Student: What are the two proteins, and how does the starting design sit?

The target is 5-formyltetrahydrofolate cyclo-ligase from Lachnospiraceae: MRREYSRKIAEQVISHPLFLWAEEIYCYVSHGTEVPTNEIFSAAWRCGKKTAVPKVQGAHDMGFYFIRSMKELAPGCWNILEPIGKPETLAEGKKVLVILPGAAFDKCGNRIGYGKGYYDTYLKKHPEYRRIGLAFSTQCVKTIPAESHDVPVEFVVTERGILCQNNYQEIL

The starting binder is a 76-residue minibinder: MQSVPELYNELYRIFKENNFEDEFDEQIIYIMEGNAKAFKKLLREVFKKVSKETQEKIKELFREFVEAWIRHAKGN

Backbone model:
Amino acid sequence: MRREYSRKIAEQVISHPLFLWAEEIYCYVSHGTEVPTNEIFSAAWRCGKKTAVPKVQGAHDMGFYFIRSMKELAPGCWNILEPIGKPETLAEGKKVLVILPGAAFDKCGNRIGYGKGYYDTYLKKHPEYRRIGLAFSTQCVKTIPAESHDVPVEFVVTERGILCQNNYQEIL
Amino acid sequence: MQSVPELYNELYRIFKENNFEDEFDEQIIYIMEGNAKAFKKLLREVFKKVSKETQEKIKELFREFVEAWIRHAKGN
């Protein structure tokens, strides 16, 4: 069941125009109950895209660092895999898709994270980066109160489809 | 029936060949969010500079792209 849902989510991400557009994919390394991300990394590499993974560097301080394989990761604090974080691998780019986890999402792309605001702080520094949240459909709720410092995702991808629904009739 | 990636790449190639790559990159995401005004603005600027044949090809490919995207986004 979770493997099937995870595969469906990965397929939707890989076919998403933001993924096709991006030259660089900044993606979390899944932990615990998060949507698994291994297939997304594998697809990015097959497509010749650069990938980066997050590393917490201090209070509210997070950066993304380029990796070429999952073998470049090691357990850090709380046994969460992270990159070594050499300064020359610090990631920054023009056509960047950031793929985010969260405890909950709503249809507007608002999310509840894990309490530290690392992604909001990071994304405020990079307003041009595009944003997709990954969630199982059970993590989707009707409404999440947004605050001024919160940075929403543009699309939420679930095993049942893209959560942020739009009126395509006006386009056709 | 062409897939979303195939249709995206065909559209991208046409816009790139006609020097509208940056405009395509900026507007395609709003189009996927259902922003008809952004799409019509993009088409207006592009259609000033391309042949009628290219205009018709873009219209058909875009229609196919949006239809394919809707099916994919709904999980079908």

Tutor: All structures and binding effects here are computed predictions, not measurements. The binder has four helices. Its first lies against target Ser15, Pro17, Leu20 and Trp21. In the second, Asp25 forms a salt bridge with target Lys95, while Glu33 sits near the like-charged target Glu154. The third meets target Glu170 and Ile171, and the fourth sets Trp69 among target His16, Pro17, Ile162 and Tyr168. Each step mutates the best design so far and is compared with it.

Student: True or false: Tyr8→Pro with Glu33→Ala weakens binding.

Tutor: True, it is predicted to be far weaker, with no reliable pose. Tyr8 normally rests on target Leu20 and Trp21. Proline removes that ring and may disrupt helix 1, plausibly outweighing any relief from removing Glu33's charge.

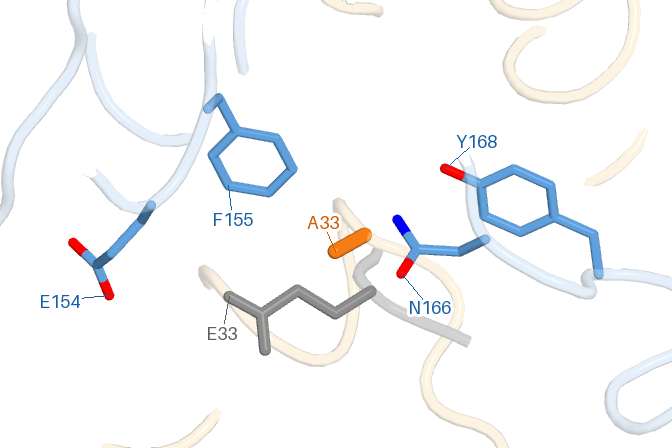
Glu33→Ala laid onto the earlier pose near target Glu154 and Tyr168, with the old side chain gray, the new orange and target residues blue. In every panel, a dashed line is a polar contact in that particular model; the discussion ignores those that don't recur across predictions.

Student: How would you describe the impact of Glu21→Lys with Gly34→Ala?

Tutor: Strongly negative in the prediction, which finds no dependable placement. Glu21, in helix 2, has no lasting target contact, and loop residue Gly34 only grazes target Asn166 to Tyr168 and Ile171. Those sparse contacts leave the loss unexplained.

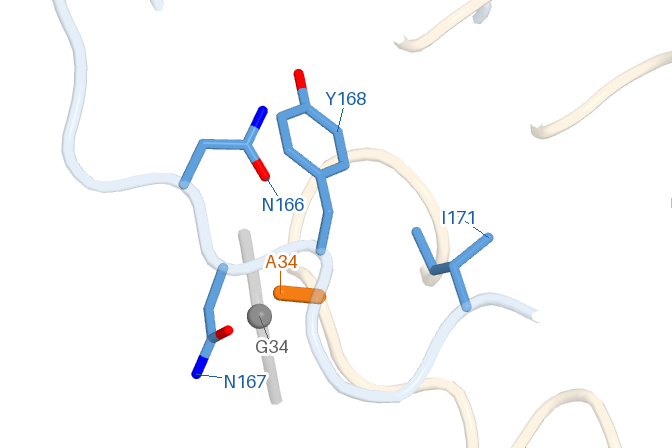
Gly34→Ala beside target Asn166, Asn167, Tyr168 and Ile171.

Student: Does Tyr8→Ile with Glu26→Arg improve or spoil binding?

Tutor: It is predicted to spoil it badly, leaving the pose uncertain. Glu26, in helix 2, has no regular partner on the target, so I suspect position 8: branched isoleucine may cover target Leu20 and Trp21 less well than a flat ring.

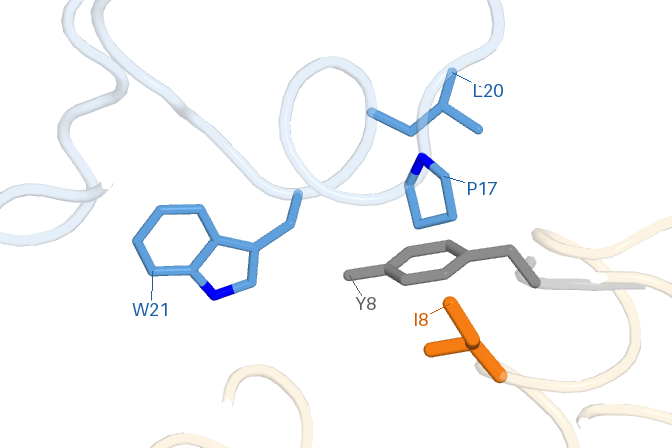
Tyr8→Ile beside target Pro17, Leu20 and Trp21.

Student: True or false: Tyr8→Phe with Asn19→Gly makes a weaker binder.

Tutor: False, predicted binding is much stronger, and both mutations carry forward. Phe8 keeps target Leu20 and Trp21 and adds Pro17, so a ring without the hydroxyl may suit this hydrophobic patch. Binder Tyr12 gains target Trp21 and Lys95, and Glu21 replaces Asp25 in the salt bridge. Position 19 stays off the interface, but glycine could ease its loop, so neither mutation gets sole credit.

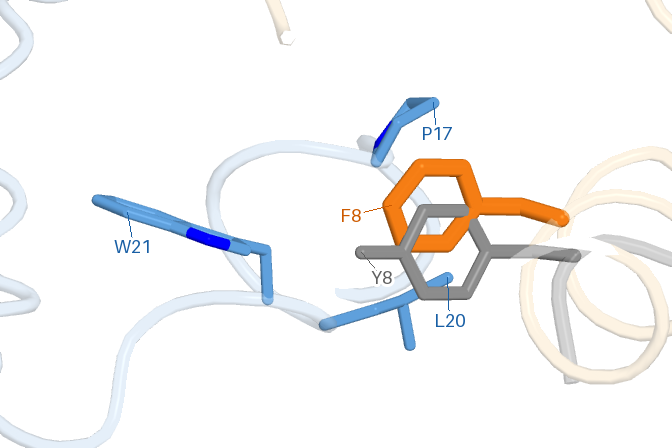
Tyr8→Phe beside target Pro17, Leu20 and Trp21.

Student: What is the impact of Phe65→Leu with Glu67→Arg, both in helix 4?

Tutor: Negative, the prediction says. Phe65 rests on target Pro17, which the shorter leucine apparently cannot reach. Arg67 only brushes target Leu172, where glutamate had no steady contact, and binder Ile29 loses target Leu18.

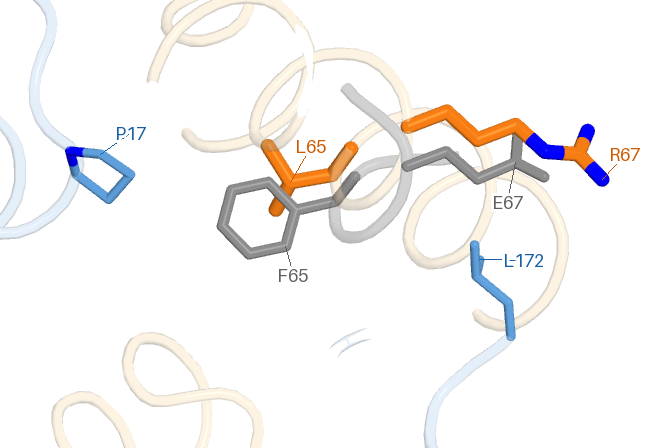
Phe65→Leu and Glu67→Arg with target Pro17 and Leu172.

Student: Does Trp69→Phe with His72→Leu help or hurt?

Tutor: Neither, as modelled, so the pair is not kept. Phe69 retains tryptophan's packing partners but cannot make its hydrogen bond to target Tyr168. Leu72, also in helix 4, settles against target Ile162, which histidine only skims. The effects may cancel, or both may be small.

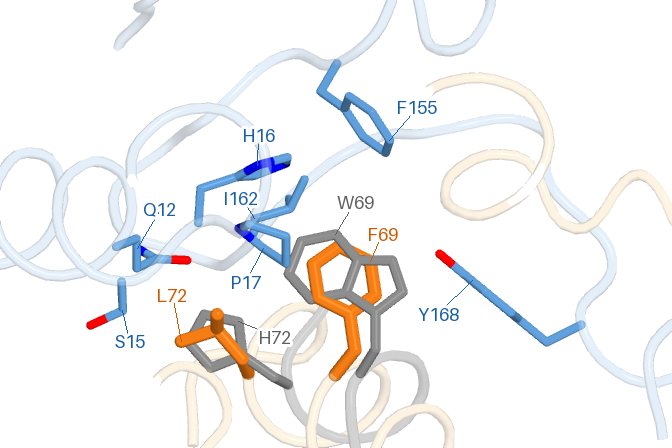
Trp69→Phe and His72→Leu among target His16, Pro17, Phe155, Ile162 and Tyr168.

Student: True or false: Glu67→Gly with His72→Tyr weakens binding.

Tutor: False; predicted binding barely shifts, and neither is kept. Tyr72 turns light contact with target Gln12, Ser15 and Ile162 into real packing. Position 67 has no stable contact either way, though glycine's flexibility may cost helix 4 whatever tyrosine gains.

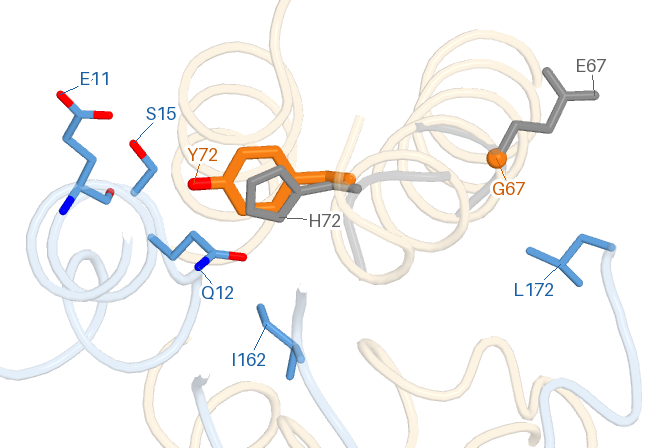
His72→Tyr and Glu67→Gly with target Gln12, Ser15, Ile162 and Leu172.

Student: How would you describe the effect of Ile29→Met with Gly34→Leu?

Tutor: Negative in the model. Met29, in helix 2, keeps target Leu18, Arg130 and Glu154 and adds Phe155. Leu34 presses on target Tyr168 and Ile171, more contact than glycine makes. Binder Ile28 loses target Leu18, but otherwise the added packing gives little clue to the decline.

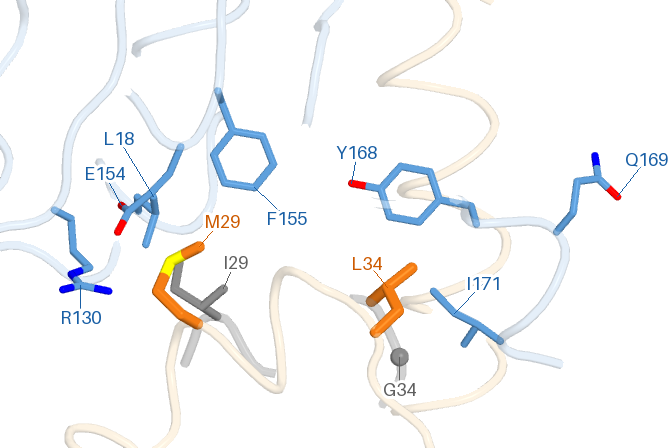
Ile29→Met and Gly34→Leu with target Leu18, Arg130, Phe155, Tyr168 and Ile171.

Student: Does Phe8→Ile with Gly34→Tyr improve or spoil things?

Tutor: It is expected to spoil binding severely, and no trustworthy pose emerges. The ring against target Pro17, Leu20 and Trp21 is gone. Both variants with Ile8 fare badly, suggesting an aromatic preference, although a bulky tyrosine in the loop could contribute here.

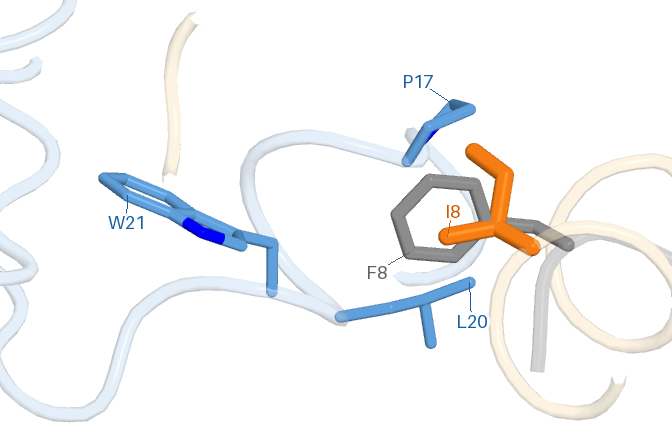
Phe8→Ile laid onto the earlier pose beside target Pro17, Leu20 and Trp21.

Student: True or false: Met32→Trp with Glu33→Leu, in helix 2, weakens binding.

Tutor: True, and by a lot in the prediction. Trp32 keeps target Pro17 and Phe155 and adds a backbone hydrogen bond to Tyr168, but loses His16 and Leu18. Leu33 lies against the charged target Arg130 and Glu154, an unlikely home for it. The binder shifts and its Tyr12 loses target Trp21 and Lys95, perhaps because tryptophan is too bulky.

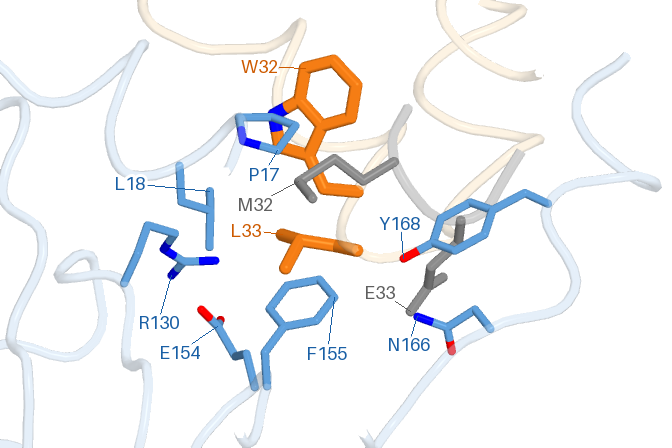
Met32→Trp and Glu33→Leu among target Pro17, Leu18, Arg130, Glu154 and Phe155.

Student: What is the impact of Tyr30→Leu with His72→Leu?

Tutor: Strongly positive, as computed, and both carry forward. Leu72 packs against target Gln12, Ser15 and Ile162, which histidine only grazes. Binder Asp25 regains its salt bridge, Ile29 reaches target Trp21 and Ile31 reaches target Ile171, while Tyr12's contacts and Phe8's hold on target Pro17 disappear. Position 30 has no steady target contact before or after, but may adjust how helix 2 sits. Since Leu72 brought no net gain alongside Phe69, the credit stays with the pair.

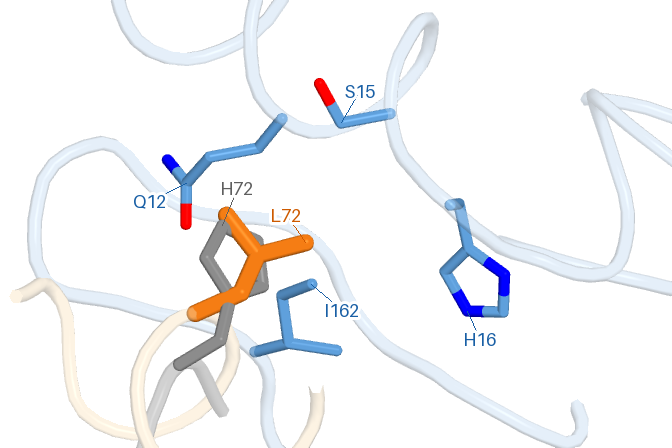
His72→Leu beside target Gln12, Ser15, His16 and Ile162.

Student: Does Val4→His with Met32→Ile improve or spoil binding?

Tutor: The model says it spoils it. In helix 1, His4 trades valine's packing on target Pro17 for a hydrogen bond to the target's Ser15 backbone. Ile32 keeps methionine's packing partners but loses the backbone hydrogen bonds to target Asn166 and Tyr168. The binder moves and Asp25's salt bridge breaks, so branching at 32 may fit poorly.

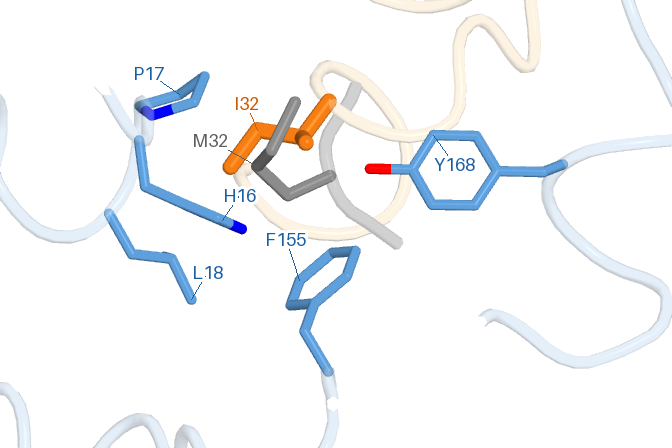
Met32→Ile among target His16, Pro17, Leu18, Phe155 and Tyr168.

Student: True or false: Ile31→Val with Ala73→Trp weakens binding.

Tutor: True, predicted binding falls sharply and the pose is unresolved. Valine shortens the helix 2 side chain touching target Ile171. Ala73, in helix 4, makes a backbone-to-backbone hydrogen bond with target Ile162, and tryptophan may crowd that close approach.

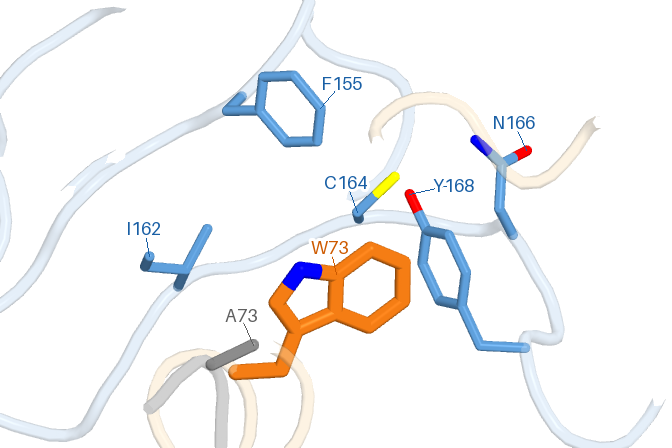
Ala73→Trp near target Phe155, Ile162, Asn166 and Tyr168.

Student: How would you describe the impact of Gly34→His with Ala73→Leu?

Tutor: Negligible in the prediction, so neither stays. His34 packs on target Asn166, Tyr168, Glu170 and Ile171 and hydrogen-bonds to the target's Asn167 backbone. Leu73 keeps the backbone bond and adds packing on target Ile162 and Tyr168. Binder Ala36 and Lys40 lose target Glu170, perhaps offsetting this. Both positions can apparently accept some larger side chains.

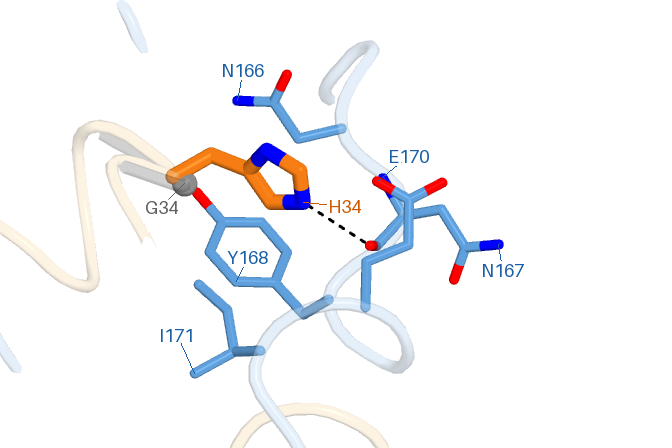
Gly34→His beside target Asn166, Asn167, Tyr168, Glu170 and Ile171.

Student: Does Ala36→Leu with Val66→Pro help or hurt?

Tutor: It hurts greatly, as modelled. Ala36, in helix 3, nestles against target Glu170 and Ile171, whereas leucine holds neither. Pro66 keeps only a faint touch on target Leu172, losing valine's light contact with target Tyr168 and Ile171, and may kink helix 4. The binder shifts, and its Ile31 also leaves target Ile171.

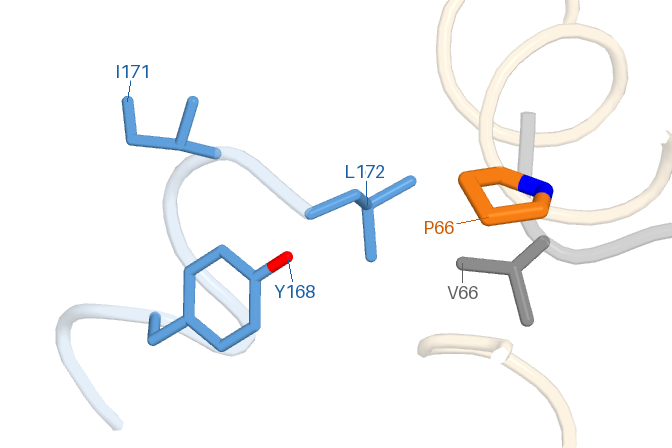
Val66→Pro near target Tyr168, Ile171 and Leu172.

Student: True or false: Ala73→Asp with Lys74→Tyr weakens binding.

Tutor: True, it is predicted to be weaker. Asp73 hydrogen-bonds to target Asn166, and the backbone bond with target Ile162 passes to Tyr74. That tyrosine packs broadly on target Ser137, Thr158, Arg160, Gly161 and Leu163, where lysine makes little contact. But the binder moves, costing Pro5 its contact with target Leu20 and Asp25 its salt bridge, which may outweigh the local gain.

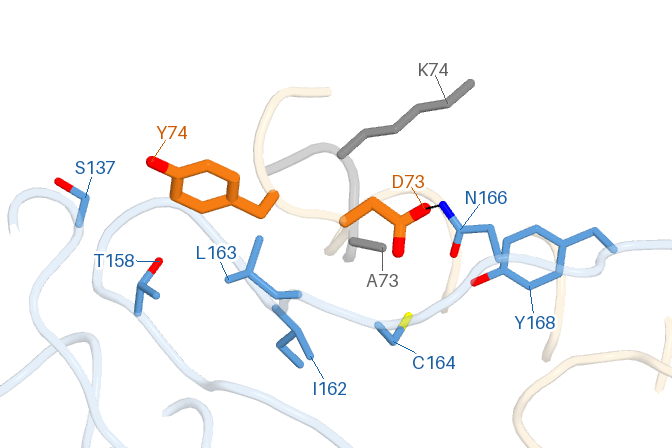
Ala73→Asp and Lys74→Tyr near target Ser137, Thr158, Ile162 and Asn166, with the old binder laid onto the new pose.

Student: What is the impact of Pro5→Ser with Ile31→Ser?

Tutor: Strongly negative in the model. Ser5, in helix 1, keeps target Leu20 but loses Ser15. Ser31 only skims target Tyr168 and Ile171, where isoleucine packs on the latter. Small polar side chains probably cover these hydrophobic spots poorly.

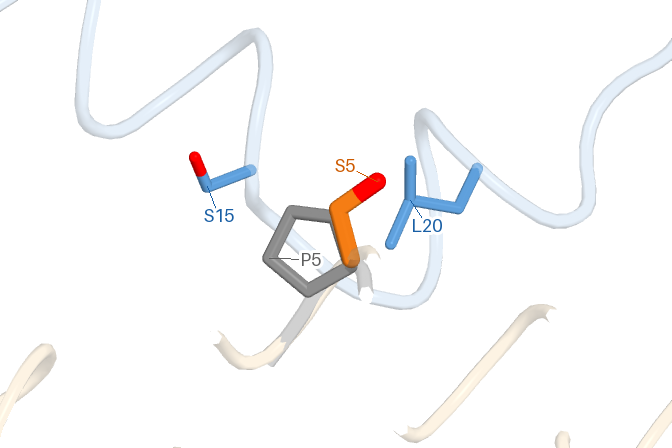
Pro5→Ser beside target Ser15 and Leu20.

Student: Which design is best overall?

Tutor: The one carrying Tyr8→Phe, Asn19→Gly, Tyr30→Leu and His72→Leu. It has a confidently modelled interface and is predicted to bind far better than the start.

Its sequence is: MQSVPELFNELYRIFKENGFEDEFDEQIILIMEGNAKAFKKLLREVFKKVSKETQEKIKELFREFVEAWIRLAKGN

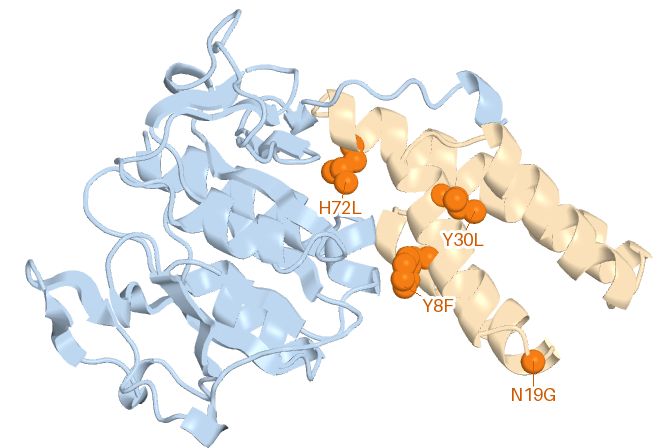
The final complex, with the target pale blue, the binder pale orange and side chains that differ from the start as orange spheres.

Student: What does this target want from a binder?

Tutor: The predictions favor broad hydrophobic coverage, though paired mutations make each position's preference an inference. They favor binder Phe8 against target Leu20 and Trp21, with Val4, Pro5 and Phe65 covering the neighboring patch around target Pro17. Flexible Met32 suits target Pro17, Leu18 and Phe155, while Ile31, Phe39 and a small Ala36 surround target Ile171. Position 69 takes an aromatic ring between target Pro17 and Tyr168, and Leu72 and the backbone at 73 hold target Ile162. Acidic Asp25 and Glu33 pair with target Lys95 and Arg130. Gly19 and Leu30 accompany the gains without contacting the target.

The predictions argue against losing the ring at 8, proline at 8 or 66, tryptophan at 32 or 73, and serine at 5 or 31. No replacement tried for Gly34 comes with an improvement, and extra local packing is a poor bargain when established contacts elsewhere are lost.